The target is a Prevotellaceae protein annotated as sigma-70, region 4, from a family of bacterial transcription factors. The site is a helical surface near its N-terminus that mixes charged and nonpolar side chains.

Target sequence: MIQKTRIERLFRHHYRDMYRLAIILLHDDAESKDVISEVFAQLAAREDDLEEGKERAFLMTSVRNRCLNVIRNRNLRQKIQRMYLLDVENDIRPVEAMEDELARINSLIATVLTEQDRNILLLHYRSRLKYREIAEREGISEVAVYKHLRKAIETIRNHFQTEQTTWKR

The binder is a nanobody, numbered sequentially along its chain rather than by an antibody scheme.

Starting sequence: QVQLVESGGGLVQPRGSLRLSCAASGFTFDIFWMSWYRQAPGKEREMVSTIIVHINSPNYSDSVKGRFTISRDNAKNTVYLHMNSLKPEDTAVYYCNALTPDESPWGQGTQVTVSS

Predicted starting complex, target first:
Amino acid sequence: MIQKTRIERLFRHHYRDMYRLAIILLHDDAESKDVISEVFAQLAAREDDLEEGKERAFLMTSVRNRCLNVIRNRNLRQKIQRMYLLDVENDIRPVEAMEDELARINSLIATVLTEQDRNILLLHYRSRLKYREIAEREGISEVAVYKHLRKAIETIRNHFQTEQTTWKR
Amino acid sequence: QVQLVESGGGLVQPRGSLRLSCAASGFTFDIFWMSWYRQAPGKEREMVSTIIVHINSPNYSDSVKGRFTISRDNAKNTVYLHMNSLKPEDTAVYYCNALTPDESPWGQGTQVTVSS
């Protein structure tokens, strides 16, 4: 059994990257959090410890694989996204391929978000500032910080949905 | 900032039941886990139960398994601890704790006393 303290440390260190990957694949905040929750529930139930130095790869691969399963079981738009990812059963994409997906996310952050939403998103996810710290820096409430972050994620999600709609034509 | 407020503690007879509540307020959107801990006089604080809020996945310590049930009401941002078959050794201050990506706030605690 992996100790609860180690699981909490892994959660704090990797949650933001896991969430970023999940939200791009699933386009849904609640589903993304469910996937991450399932990864950590599975980790908590393991009898063996994770190999030291392999924790990030395990967590990111686990998120990706669960997201692909969610996509497989969903409507037409999600099926098209799943087919774009290819080879779910025969070819586990390497960590480098997941980093390419994160690089795509960063490109979208740079091109489709307002400057304010981008700044708040980056302060939270890249610079790891707490909502209170962002609120103080930006001169807005913590609730407003949350609303900006949610809007930023929805904007990125709508970009993927717009691409799917255009593809259908 | 997440604030946690426990309630529902009190004096109860052995084999009795009690329901504790932990209401979360403030910035609750990223709460990942909510947990109950307890601390008896002269002892260290120990985990009682944890629930992963998004997938309703509860866990219990061996000392309470089968007697206590953790549940949640996401609409109210509230987690409950249903305590049954209470024993004098369950006497403690019960604390609520939340895990978010940024912080792990604690409540002020609620006293549970099981008379002998």

All structures and outcomes here are computed, and none has been confirmed by experiment. Each variant edits the baseline, the best binder so far, and is compared with it.

## I55T and P101V

Is the I55T, P101V variant predicted to bind more tightly or more loosely? More loosely. In the baseline, I55 in CDR2 lies against the target's D34, S37 and E38, and P101 in CDR3 against F11 and Y15. The variant cannot be placed reliably, so its contacts offer no explanation.

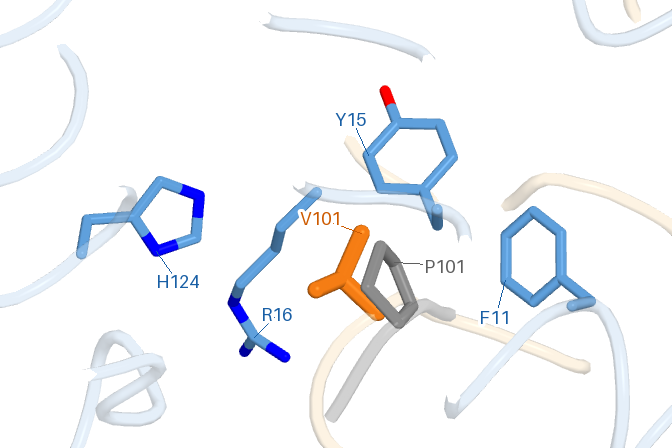
P101V near the target's F11 and Y15, with the old side chain gray, the new one orange and target residues blue. Only one of the repeated predictions is pictured each time, with dashes for its possible hydrogen bonds; the text counts only contacts that most of the models share.

## D30L and H54R

Suppose D30L and H54R are present: is predicted binding poorer? No, better, and both edits enter the baseline. In CDR1, L30 trades a salt bridge to the target's K33 for contact with F11, Y15, K33 and I36. R54 keeps the histidine's contact with target K33, adding a salt bridge to D34 and a hydrogen bond to A30's backbone. Either edit could be responsible.

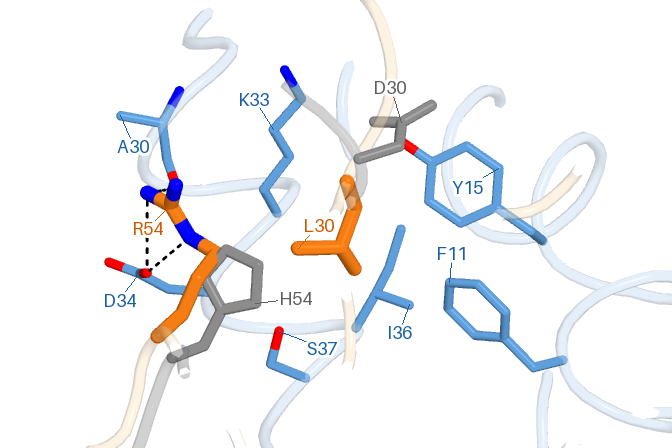
H54R and D30L near the target's Y15, A30, K33 and D34, with the old binder laid onto the new pose.

## T28W and L99K

Should I expect T28W and L99K to boost binding? No, expect a steep decline, with no dependable pose. T28 in CDR1 only grazes the target's K33, whereas L99 in CDR3 meets E8, F11 and R12. A lysine may sit poorly beside that ring and positive charge, though the bulky tryptophan could also be at fault.

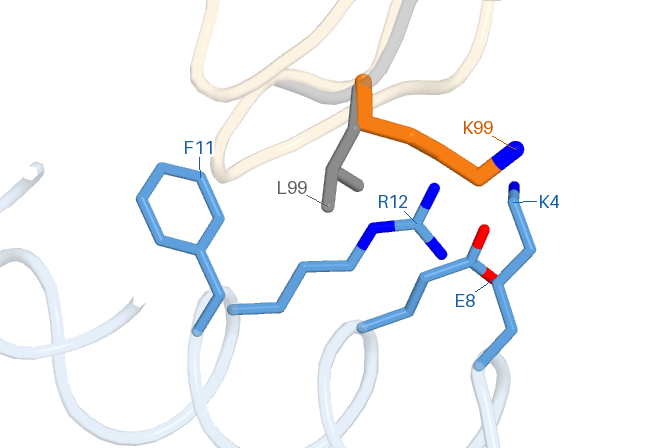
L99K near the target's E8, F11 and R12, with the variant laid onto the earlier pose.

## L30D and I55V

With L30D and I55V, is the binder expected to keep, gain or lose binding? It likely gains, and both edits stay. D30 restores the salt bridge to the target's K33, while the binder's F32 picks up Y15, K33 and I36, which the leucine had covered. V55 settles against target S37, which the isoleucine only brushed.

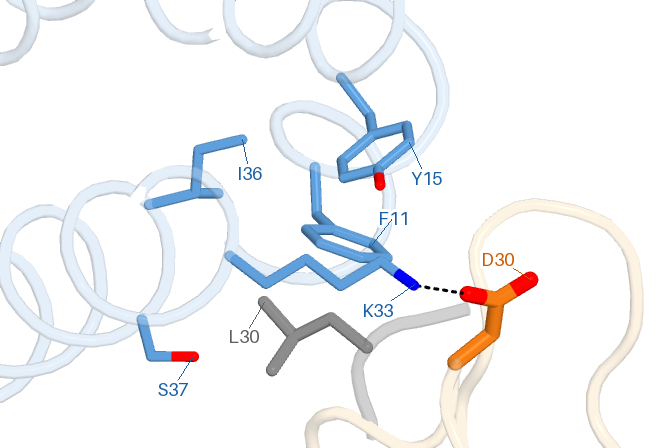
L30D beside the target's F11, Y15, K33 and I36.

## T50P and T100V

Can I make T50P and T100V without losing predicted binding? No, it drops sharply. P50 in CDR2 loses the threonine's contact with the target's K4. Position 100, previously a marginal contact, gains a backbone hydrogen bond to target R12. Proline may distort the strand it sits in, but neither edit is tested alone.

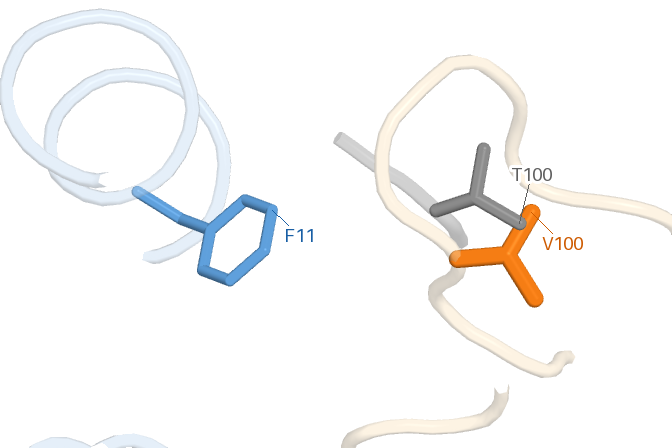
T100V near the target's F11.

## T50W

Is the T50W variant a tighter or a looser binder in the model? Tighter, and it becomes the baseline. Threonine reaches only the target's K4, while tryptophan spans K4, I7 and A44. The binder's S35 also gains a hydrogen bond to target K4. The broad ring probably helps by covering nonpolar surface that threonine leaves open.

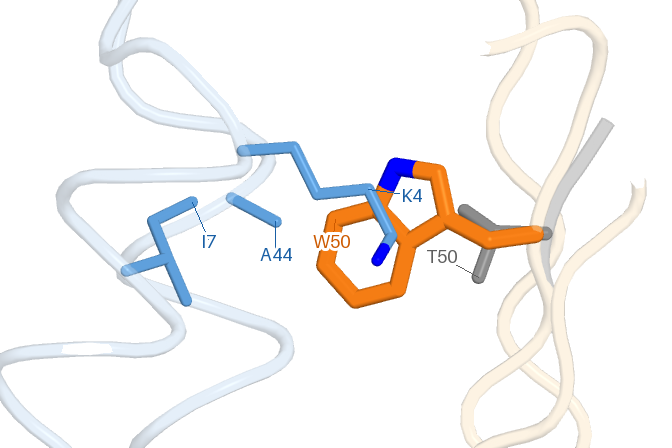
T50W with the target's K4, I7 and A44.

## S57F and D102E

Would S57F and D102E make for a poorer predicted binder? No, one about as good, and the baseline stays. F57 in CDR2 covers the target's A41, A44 and A45, where serine hardly reaches A41. E102 in CDR3 loses the aspartate's salt bridge to target R16 and merely skims R12. The effects may cancel, or both may be small.

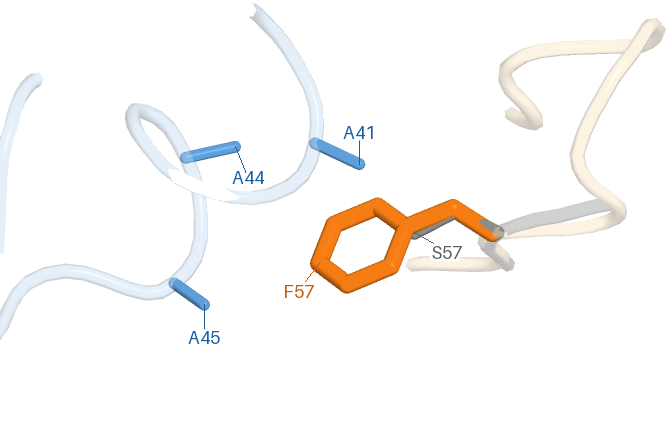
S57F near the target's A41, A44 and A45, with the old binder laid onto the new pose.

## F32M and I52M

Should I expect stronger binding from F32M and I52M? No, expect a decline. M32 keeps the target's F11 and touches S37, but gives up Y15, K33 and I36. M52 in CDR2 keeps target F40 and A41 but loses S37. Flexible methionines may fill these spaces less well than a ring and a branched side chain.

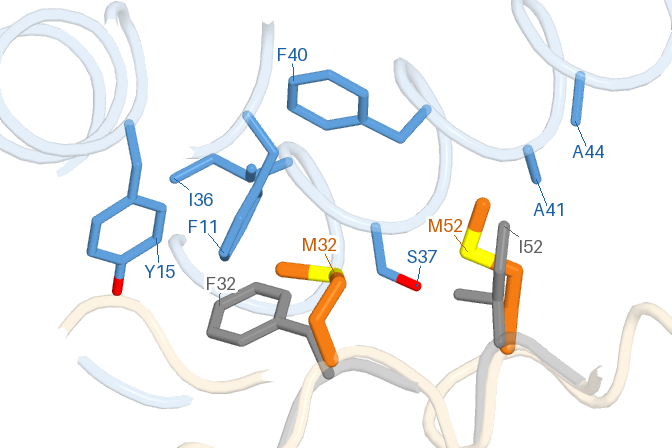
F32M and I52M among the target's F11, Y15, S37 and F40.

## I52M and S57T

Is the I52M, S57T variant expected to keep, gain or lose binding? It likely loses. M52 again lets go of the target's S37, while T57, like serine, scarcely meets A41. Two declines sharing I52M suggest that isoleucine fits better, without proving it.

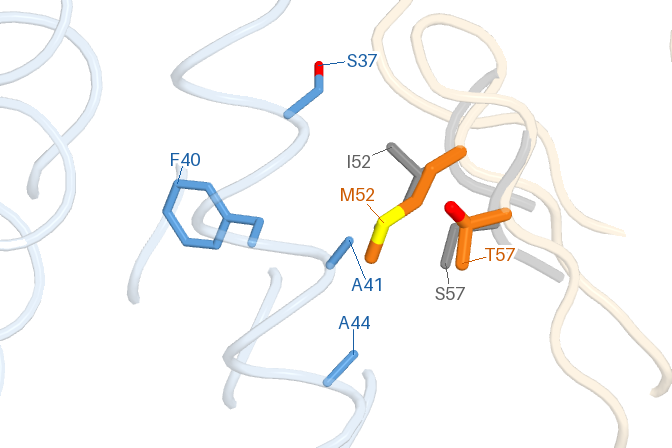
I52M and S57T near the target's S37, F40 and A41.

## W50T and S57V

Can I introduce W50T and S57V at no predicted cost? No, binding likely drops. T50 retains the target's K4 but abandons I7 and A44. V57 makes fuller contact with target A41 than serine does, apparently too little to compensate. This agrees with the earlier gain from tryptophan alone.

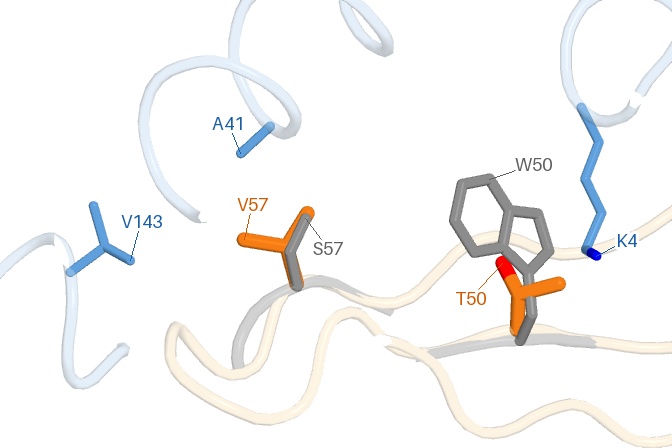
W50T and S57V near the target's K4 and A41, with the old binder laid onto the new pose.

## P101I and E103W

Do P101I and E103W tighten or loosen predicted binding? Neither; it roughly matches the baseline, which stays. I101 keeps the target's Y15 but loses F11. Both CDR3 positions retain their backbone hydrogen bonds to target R12, which may explain why such different side chains are tolerated.

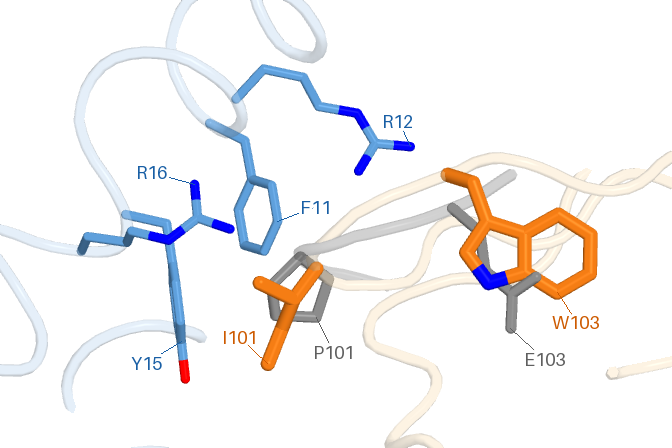
P101I and E103W near the target's F11, R12 and Y15.

## W33F and L99V

Suppose the binder carries W33F and L99V: is predicted binding poorer? No, better, and both are carried forward. F33 in CDR1 meets the same target residues as tryptophan: I7, E8, F11 and F40. V99 keeps target F11 and adds E8. The smaller pair may fit more snugly, though their contributions cannot be separated.

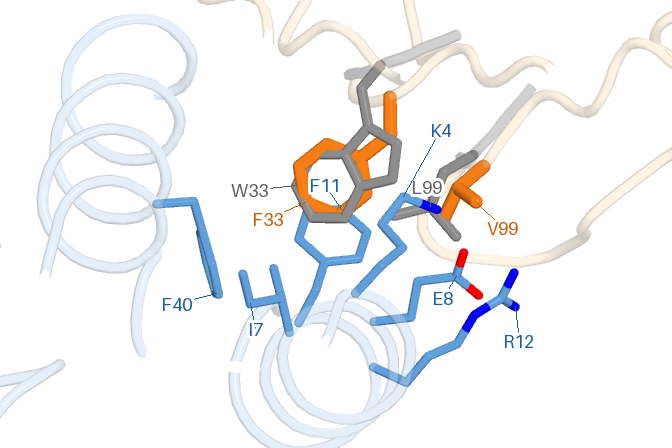
W33F and L99V against the target's I7, E8, F11 and F40.

## F32Y

Should I expect F32Y to boost binding? No, expect little change, so the baseline keeps phenylalanine. Tyrosine preserves the contacts with the target's F11, Y15, K33 and I36 and adds a hydrogen bond to Y15. That bond may only repay the cost of taking the hydroxyl out of water.

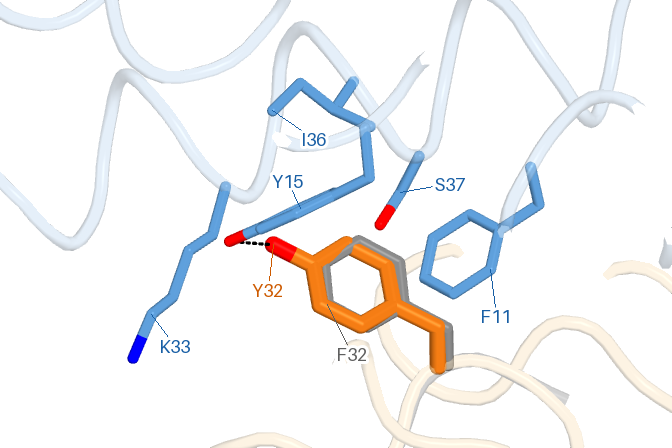
F32Y with the target's F11, Y15, K33 and I36.

## F32Y and F33L

Is F32Y together with F33L expected to keep, gain or lose binding? It likely loses a great deal. L33 leaves the target's I7, E8, F11 and F40 and touches only K4. Y32 shifts to target F40, keeping F11 but losing Y15, K33 and I36. Since F32Y alone is neutral, the loss points to F33L, probably because this patch needs a ring.

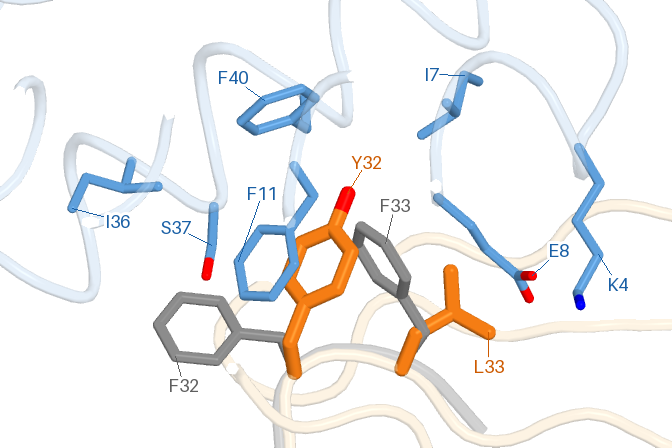
F32Y and F33L near the target's K4, I7, F11 and F40.

## R54G and V99L

Can I make R54G and V99L and still preserve predicted binding? No, it falls steeply. Glycine forfeits the arginine's hold on the target's A30, K33, D34 and S37. L99 keeps target E8 and F11 and adds R12, but neighbouring CDR3 residues lose hydrogen bonds to R12. Earlier baselines accommodate L99, so R54G is the likelier main cause.

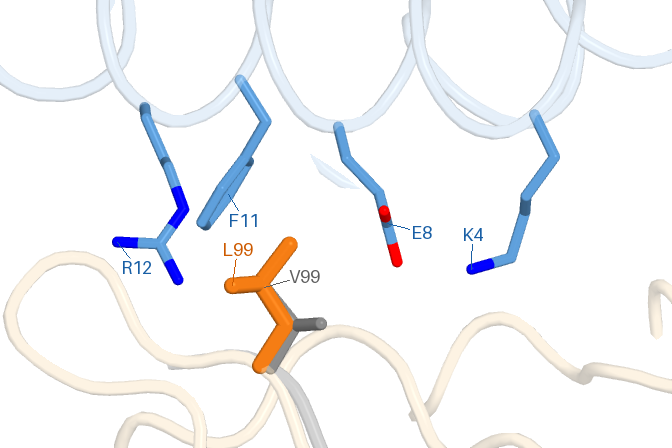
V99L near the target's E8, F11 and R12.

## F32L and T100I

Is the F32L, T100I variant modelled as tighter or looser? Much looser. L32 keeps the target's F11 but exchanges Y15, K33 and I36 for S37 and F40, and the binder's F33 loses target F11. I100 retains the threonine's backbone hydrogen bond to target R12. The missing ring is a plausible cause, although both variants replacing T100 also fare very poorly.

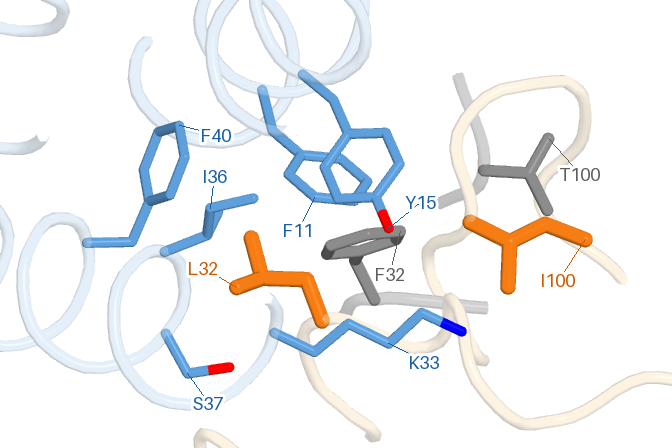
F32L and T100I near the target's F11, Y15, I36 and F40.

## What the target wants

The best design carries W33F, T50W, H54R, I55V and L99V. It has a confidently modelled interface and is predicted to bind far better than the start.

Final sequence: QVQLVESGGGLVQPRGSLRLSCAASGFTFDIFFMSWYRQAPGKEREMVSWIIVRVNSPNYSDSVKGRFTISRDNAKNTVYLHMNSLKPEDTAVYYCNAVTPDESPWGQGTQVTVSS

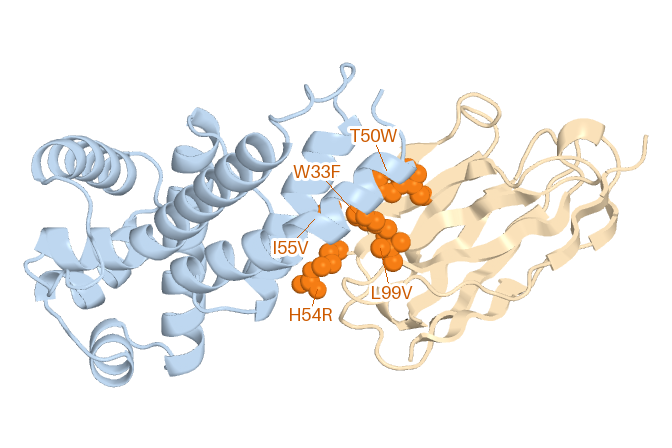
The final complex, with the target pale blue, the binder pale orange and side chains that differ from the start as orange spheres.

The predictions favor aromatic cover for the target's nonpolar surface: phenylalanine or tyrosine at binder position 32 over F11, Y15 and I36, phenylalanine at 33 over I7, F11 and F40, and tryptophan at 50 over K4, I7 and A44. Branched side chains complete the fit, with the binder's I52, V55 and V99 against the target's F40, S37 and F11 respectively.

Around this core, the favored design pairs binder D30 with target K33 and binder R54 with target D34, while CDR3 holds target R12 largely through backbone hydrogen bonds. Binder positions 101 and 103 appear tolerant, and extra contact at 57 shows no clear benefit.

The predictions argue against nonaromatic residues at binder positions 32 and 33, and against giving up W50 or R54. Methionine at 52, lysine at 99 and nonpolar replacements for T100 also warrant caution, though each appears only alongside another edit.